Client: Which surface does my 77-residue minibinder cover? The target is a glyoxalase/bleomycin resistance protein/dioxygenase from Leptospiraceae.

Target: MVIIETLSHINIPAKNLQKAVEFYTQFLDFEVVEESANFAVVSFDNLQLRLDTTLEPYAKVPVLSFLLDVDDFTEALQEVEQNEVAIAKGPFEVEGGESVHVVDPNGNLVELYYRED

Starting binder: MILAEKQFKDYKLILERNEETGEVRAHLNFPKLKVSLFIPEAQVEKVAELLEAKDGKKKLVFTFNAELGGQLVSVVN

Backbone model:
Amino acid sequence: MVIIETLSHINIPAKNLQKAVEFYTQFLDFEVVEESANFAVVSFDNLQLRLDTTLEPYAKVPVLSFLLDVDDFTEALQEVEQNEVAIAKGPFEVEGGESVHVVDPNGNLVELYYRED
Amino acid sequence: MILAEKQFKDYKLILERNEETGEVRAHLNFPKLKVSLFIPEAQVEKVAELLEAKDGKKKLVFTFNAELGGQLVSVVN
């Protein structure tokens, strides 16, 4: 019988480890909590991402989808532009809001979305 | 449709199927951060069963798998 206490982490493809750390810490405000040659762990609000150099990066769906806490989705798009983050798709409408798929430095899709309650 | 959910100490995990698309997501609702993961159909039952476990000393790990187009779930100590 398997008994689950918590989520440990999410493994994310990061062949270029330094660039991945920069993206998640500078654009997405994660903090580095561990670094080694083959992986790094970044954390925000007890969510840990393990950036792993051995995983394949070419996904057709977002590896992560962040629900943004903003008053206006335009603010998120301005941050994407100011940080020179590449957009793969969008912005586009989703039910109750808007979404954009950005590309991290390793080619992973990361979704940023907004929903009006 | 909510397939399963579990409240952990500091966050909630909700496994939900979108009835329009059939896509399944795991929503991780932390106090200051909400993130979602795509769960491949082959993994849905395993994730749901793991969320129904009542007590534990084991931890979940999600790993993105490009061939499945979503997260594989595993368990660690």

Consultant: It covers the target's N-terminal stretch and neighbouring strands and loops, pairing backbones around H9–N11 and S65–L67. All structures and outcomes here are computed, with no measurements behind them. Each mutant is compared with the parent, the best design so far.

Client: What do F8I and F64Y together do to complex formation?

Consultant: It is predicted to be strongly disfavoured. In the parent, F8 lies against target I4, E5 and T6, and F64 against target P13, V61 and V63. The mutant cannot be placed reliably, so neither substitution can be singled out.

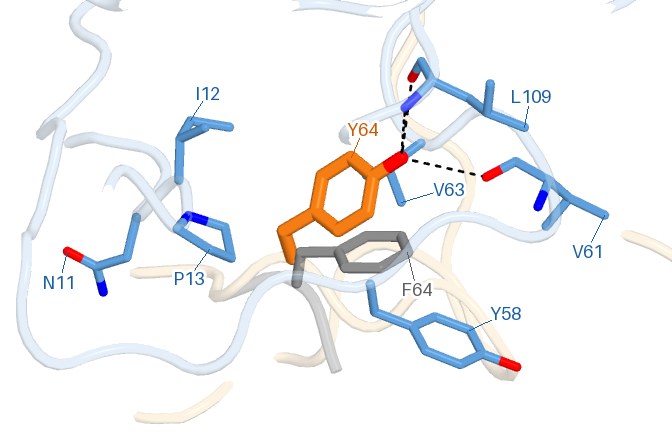
F64Y near target N11, P13 and V63, with the old side chain gray, the new one orange and target residues blue. Dashes in these pictures mark polar contacts in a single prediction; the discussion ignores those that don't recur across predictions.

Client: Might the K54E, L72V mutant be expected to bind more poorly?

Consultant: No, it is predicted to bind better, and it becomes the parent. Neither old residue holds a steady contact. Afterwards, loop residue E54 only grazes target I4 and V72 still makes none, so the contacts leave the gain unexplained.

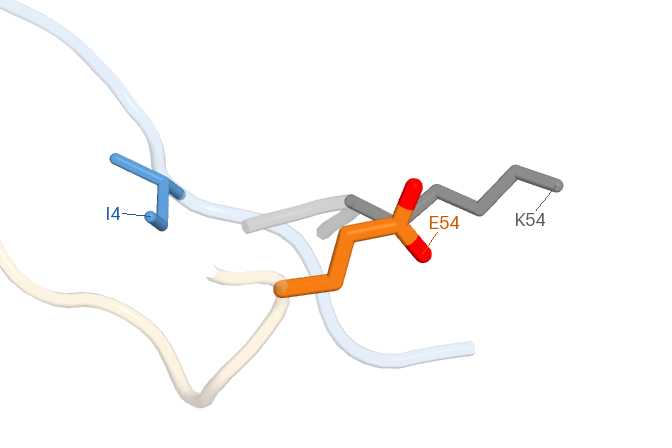
K54E beside target I4.

Client: What are L28V, P31L and Q71R likely to do to binding?

Consultant: They are predicted to diminish it greatly. The shorter V28 nearly loses target L7, and binder F38 and F64 lose target P62 and P13. New hydrogen bonds, from L31 to target D45 and R71 to target P62, apparently cannot make up for the lost nonpolar contact.

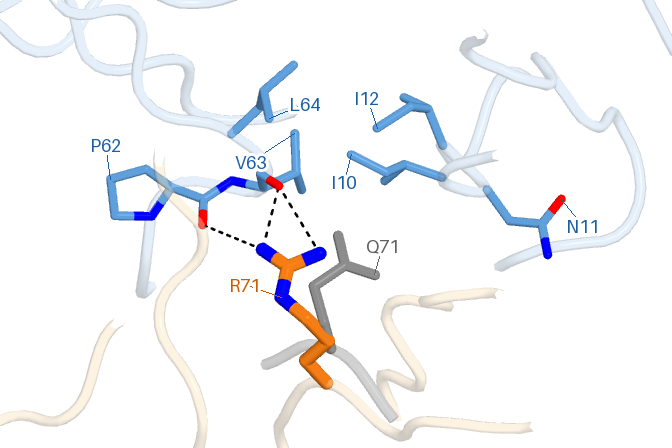
Q71R near target P62, V63 and L64.

Client: What is the prediction for L33W with F62L?

Consultant: Complex formation is predicted to be strongly disfavoured. L62 keeps the phenylalanine's contacts. W33 still meets target F44 and F66, but both it and binder V35 lose target L47. Tryptophan may be too bulky there, though the smaller residue at 62 could also matter.

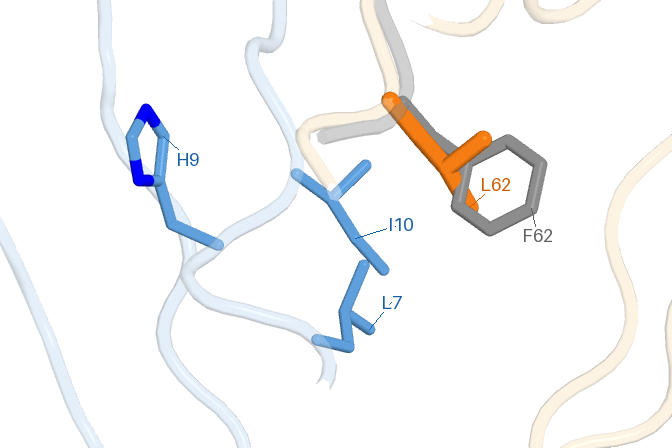
F62L beside target L7, H9 and I10.

Client: Would you expect R25Y to bind more poorly?

Consultant: Yes, poorer binding is expected. From the binder's third strand, R25 forms a hydrogen bond with target S65 and a salt bridge with target E111. Tyrosine keeps neither, suggesting that this spot suits a long, positively charged side chain.

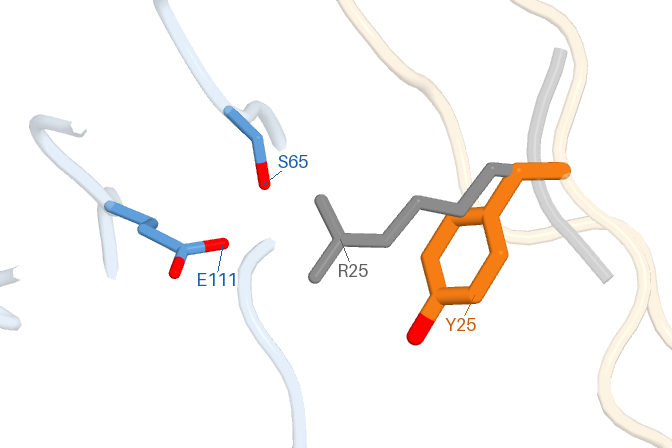
R25Y near target S65 and E111.

Client: What's K6R likely to do?

Consultant: It is predicted to enhance binding, so it joins the parent. In the outgoing parent, K6 of the first strand only brushes target I4, whereas arginine hydrogen-bonds to that residue's backbone, plausibly helped by its reach and broad donor group. Binder N18 also gains a hydrogen bond to target E95.

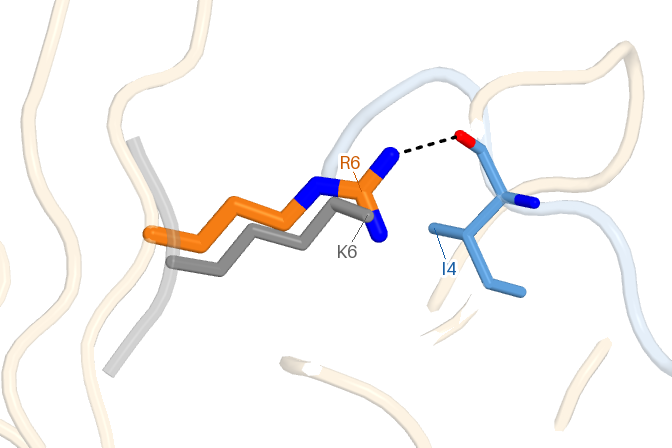
K6R beside target I4.

Client: Predict the outcome of N18K, S36T and F62Y.

Consultant: The complex is predicted to be far less favourable. The parent's N18 hydrogen-bonds to target E95, S36 to target S65 and Y113, and F62 rests against target L7 and I10. With no dependable model of the mutant complex, the cause stays open.

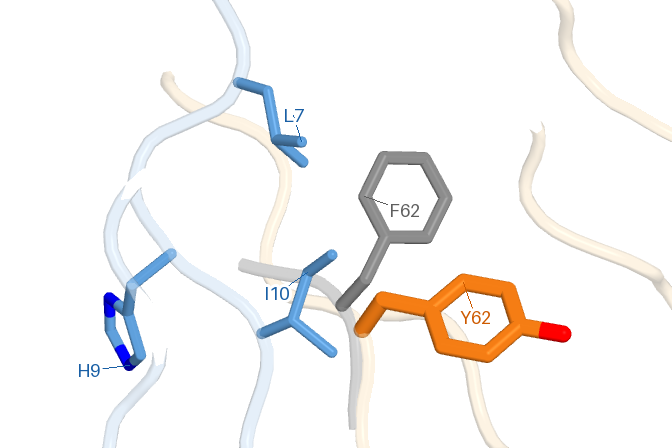
F62Y beside target L7, H9 and I10.

Client: Might E20K be expected to weaken binding?

Consultant: No, similar binding is expected, and the parent stays. Loop residue E20 sits near the like-charged target E95, and lysine turns that into a salt bridge. Perhaps water screens this pair so well that it counts for little.

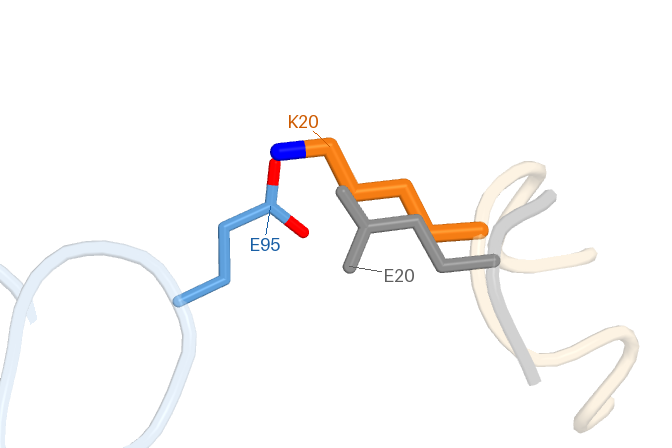
E20K beside target E95.

Client: What are L28V, E54I and F62T likely to do?

Consultant: Predicted binding falls sharply. In the parent, L28 and F62 both touch target L7, and E54 pairs backbones with target I4. Shrinking both neighbours of L7 could leave a cavity, but the mutant's placement is too uncertain to tell.

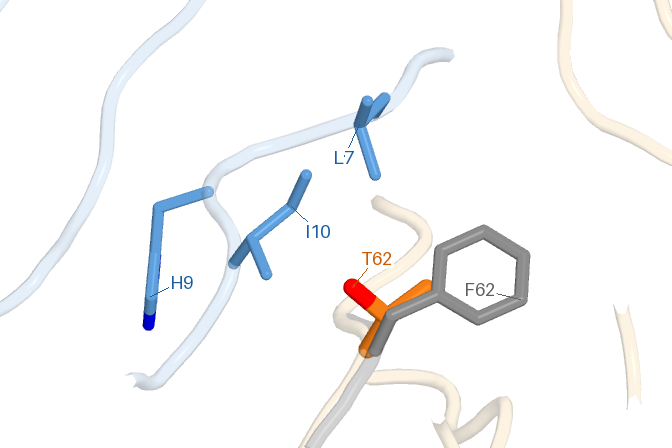
F62T beside target L7, H9 and I10.

Client: How do F8K and Y11Q affect complex formation?

Consultant: It is predicted to be disfavoured. K8 loses target I4 and only skims E5 and T6. Q11 keeps the hydrogen bond to target L7's backbone, but loses the one to T6 and the packing against L7. The rings probably cover this stretch better than flexible polar chains.

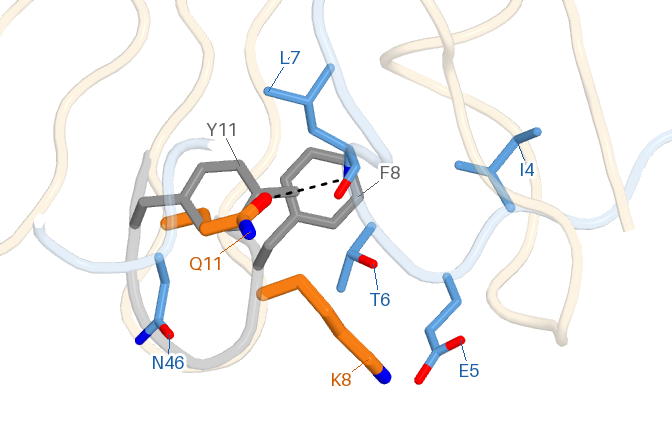
F8K and Y11Q near target I4, E5, T6 and L7.

Client: Might the A53F, G56D, K57N mutant be expected to bind more poorly?

Consultant: Yes, much poorer binding is expected. G56's backbone bond to target I4 disappears, as do the light contacts of A53 and K57. Binder R6 and Y11 also lose hydrogen bonds to target I4 and T6, suggesting that altering this loop unsettles the target's N-terminal stretch.

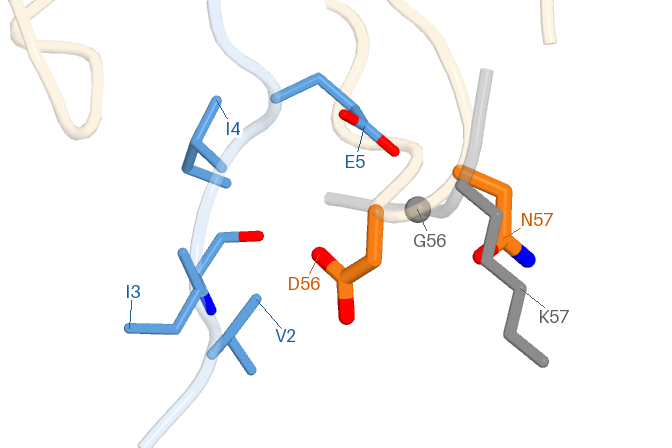
G56D and K57N near target V2, I3, I4 and E5.

Client: What's the likely effect of H27Y, K58R and F62Y?

Consultant: The mutant is predicted to bind much more weakly. The parent's H27 just reaches target Y113, while K58 pairs backbones with target I3 and E5. No trustworthy arrangement emerges for the mutant. F62Y again features, and its hydroxyl may suit a nonpolar site poorly, but it is never tested alone.

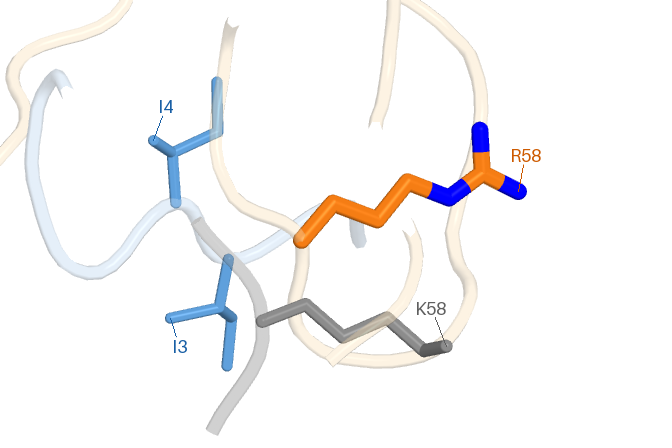
K58R beside target I3 and I4.

Client: What do you predict for L37H?

Consultant: It is predicted to leave complex formation about unchanged, so leucine stays. Both side chains lean on target I10 from the fourth strand, which suggests some tolerance for polarity there.

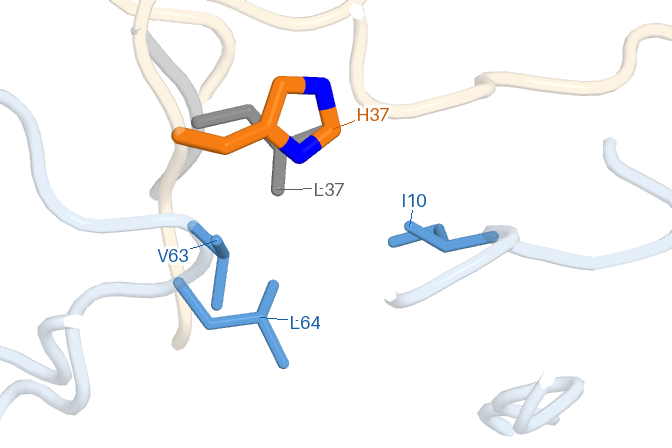
L37H near target I10, V63 and L64.

Client: Would you expect V35A, L60I and F64P to give poorer binding?

Consultant: Yes, far poorer binding is expected. In the parent, V35 contacts target L47, L64 and F66; L60 contacts target I4 and L7; and F64 contacts target P13, Y58, V61 and V63. The mutant has no credible docked position, so its contacts cannot identify the cause.

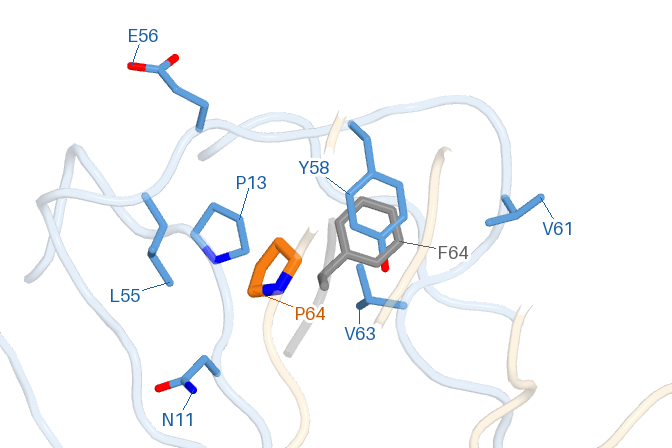
F64P near target N11, P13, Y58 and V63.

Client: What are D10S, F38E and K58Q likely to do?

Consultant: They are expected to diminish binding greatly, and the mutant's position is unresolved. The parent's D10 hardly meets target N46, K58 bonds through its backbone, and F38 covers target P62. A charge against that proline could be costly, but nothing isolates it.

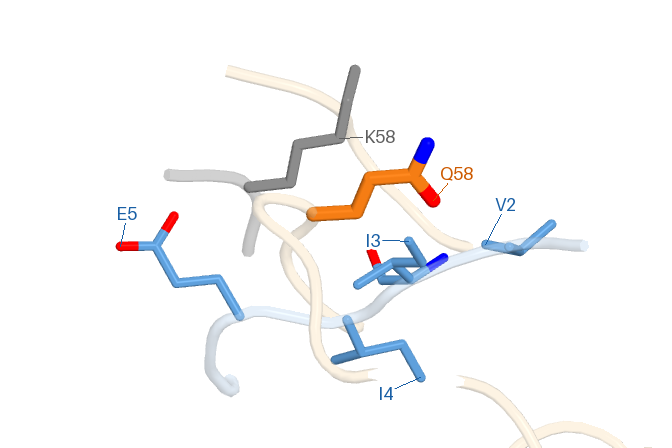
K58Q near target I3, I4 and E5.

Client: And the prediction for R6H with L28N?

Consultant: Complex formation is predicted to be strongly disfavoured. H6 loses the hydrogen bond to target I4, and N28 keeps only a faint contact with target L7. Histidine probably lacks the reach, and asparagine is a poor partner for leucine; either could be responsible.

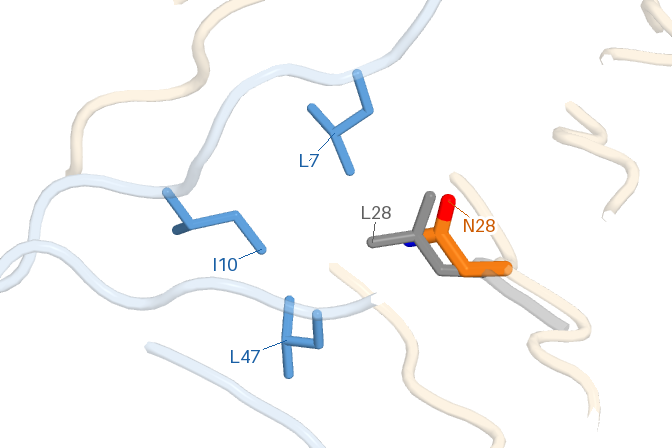
L28N near target L7, I10 and L47.

Client: Might P31K with F38Y be expected to bind more poorly?

Consultant: No, predicted binding is similar, and neither is kept. K31 trades proline's packing against target D45 for a backbone hydrogen bond. Y38 retains target P62 and adds V61, so an aromatic ring seems to serve with or without a hydroxyl.

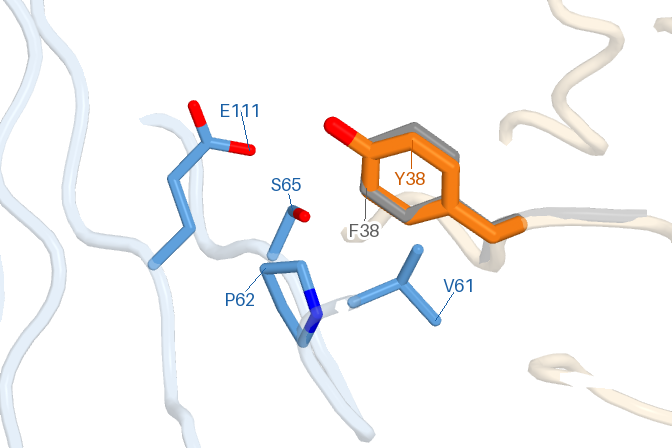
F38Y near target V61 and P62.

Client: What's G56Y likely to do?

Consultant: It is predicted to diminish binding. Tyrosine loses the backbone bond to target I4 and only brushes I3, while binder R6 and L28 lose target I4 and L7. As aspartate also loses that bond, the loop may need a shape that glycine adopts most easily.

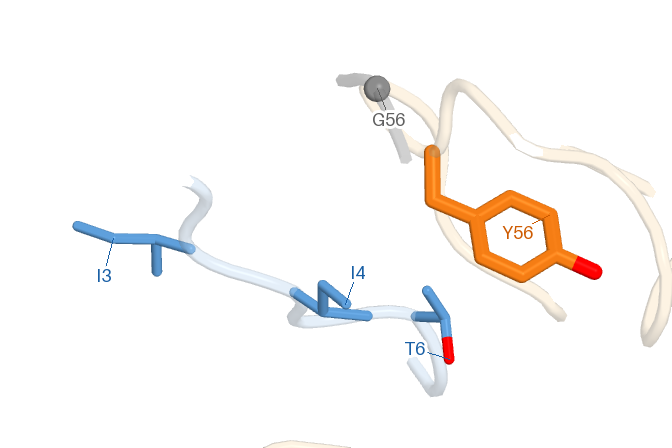
G56Y near target I3, I4 and T6.

Client: What do you predict for L33M, V35A and F64P?

Consultant: Complex formation is predicted to be favoured, making this the new parent. M33 keeps target F44, L47 and F66, while A35 retains only F66. P64 loses the backbone bond to target N11, having no amide hydrogen, yet nestles against N11, P13, Y58 and V63. These contacts don't clearly explain the gain. V35A and F64P fare badly alongside L60I, so perhaps that branched residue is harmful, or flexible M33 compensates for them.

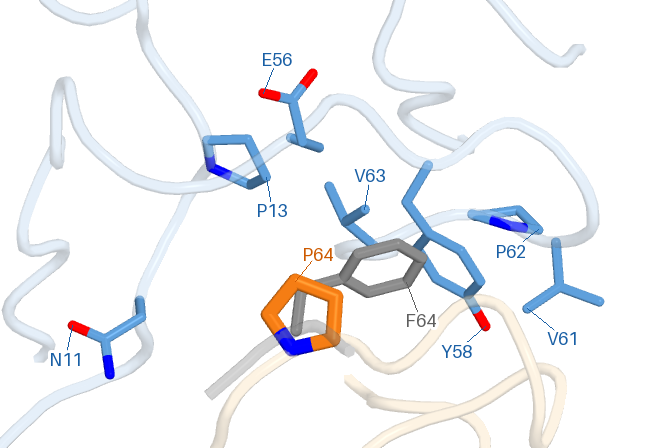
F64P among target N11, P13, Y58 and V63.

Client: Which design is best overall?

Consultant: This one, carrying K6R, L33M, V35A, K54E, F64P and L72V, is predicted to be far better than the start, with a confidently modelled interface: MILAERQFKDYKLILERNEETGEVRAHLNFPKMKASLFIPEAQVEKVAELLEAEDGKKKLVFTPNAELGGQVVSVVN

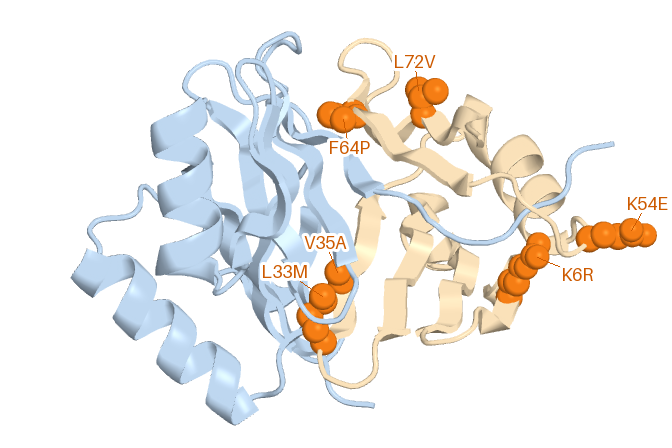
The final complex, with the target pale blue, the binder pale orange and side chains differing from the start as orange spheres.

Client: So what does this target want from a binder?

Consultant: The predictions favour backbone pairing: binder 54 and 56–58 with target I3–E5, binder 60 and 62 with target T6–N11, and binder 34 and 36 with target S65 and L67. Single substitutions support arginine at 6 for target I4's backbone, arginine at 25 for target S65 and E111, and glycine at 56.

Less directly, they favour nonpolar cover: aromatic rings at 8 and 11 along the N-terminal stretch, L28, L60 and F62 around target L7, an aromatic at 38 over target P62, and methionine at 33 against target F44, L47 and F66, in combination with binder A35 and P64. Positions 20 and 37 appear more forgiving.

They argue against tyrosine at 25 or 56 and, on evidence from combined substitutions only, against shortening L28, replacing F62, tryptophan at 33, isoleucine at 60 or a negative charge at 38.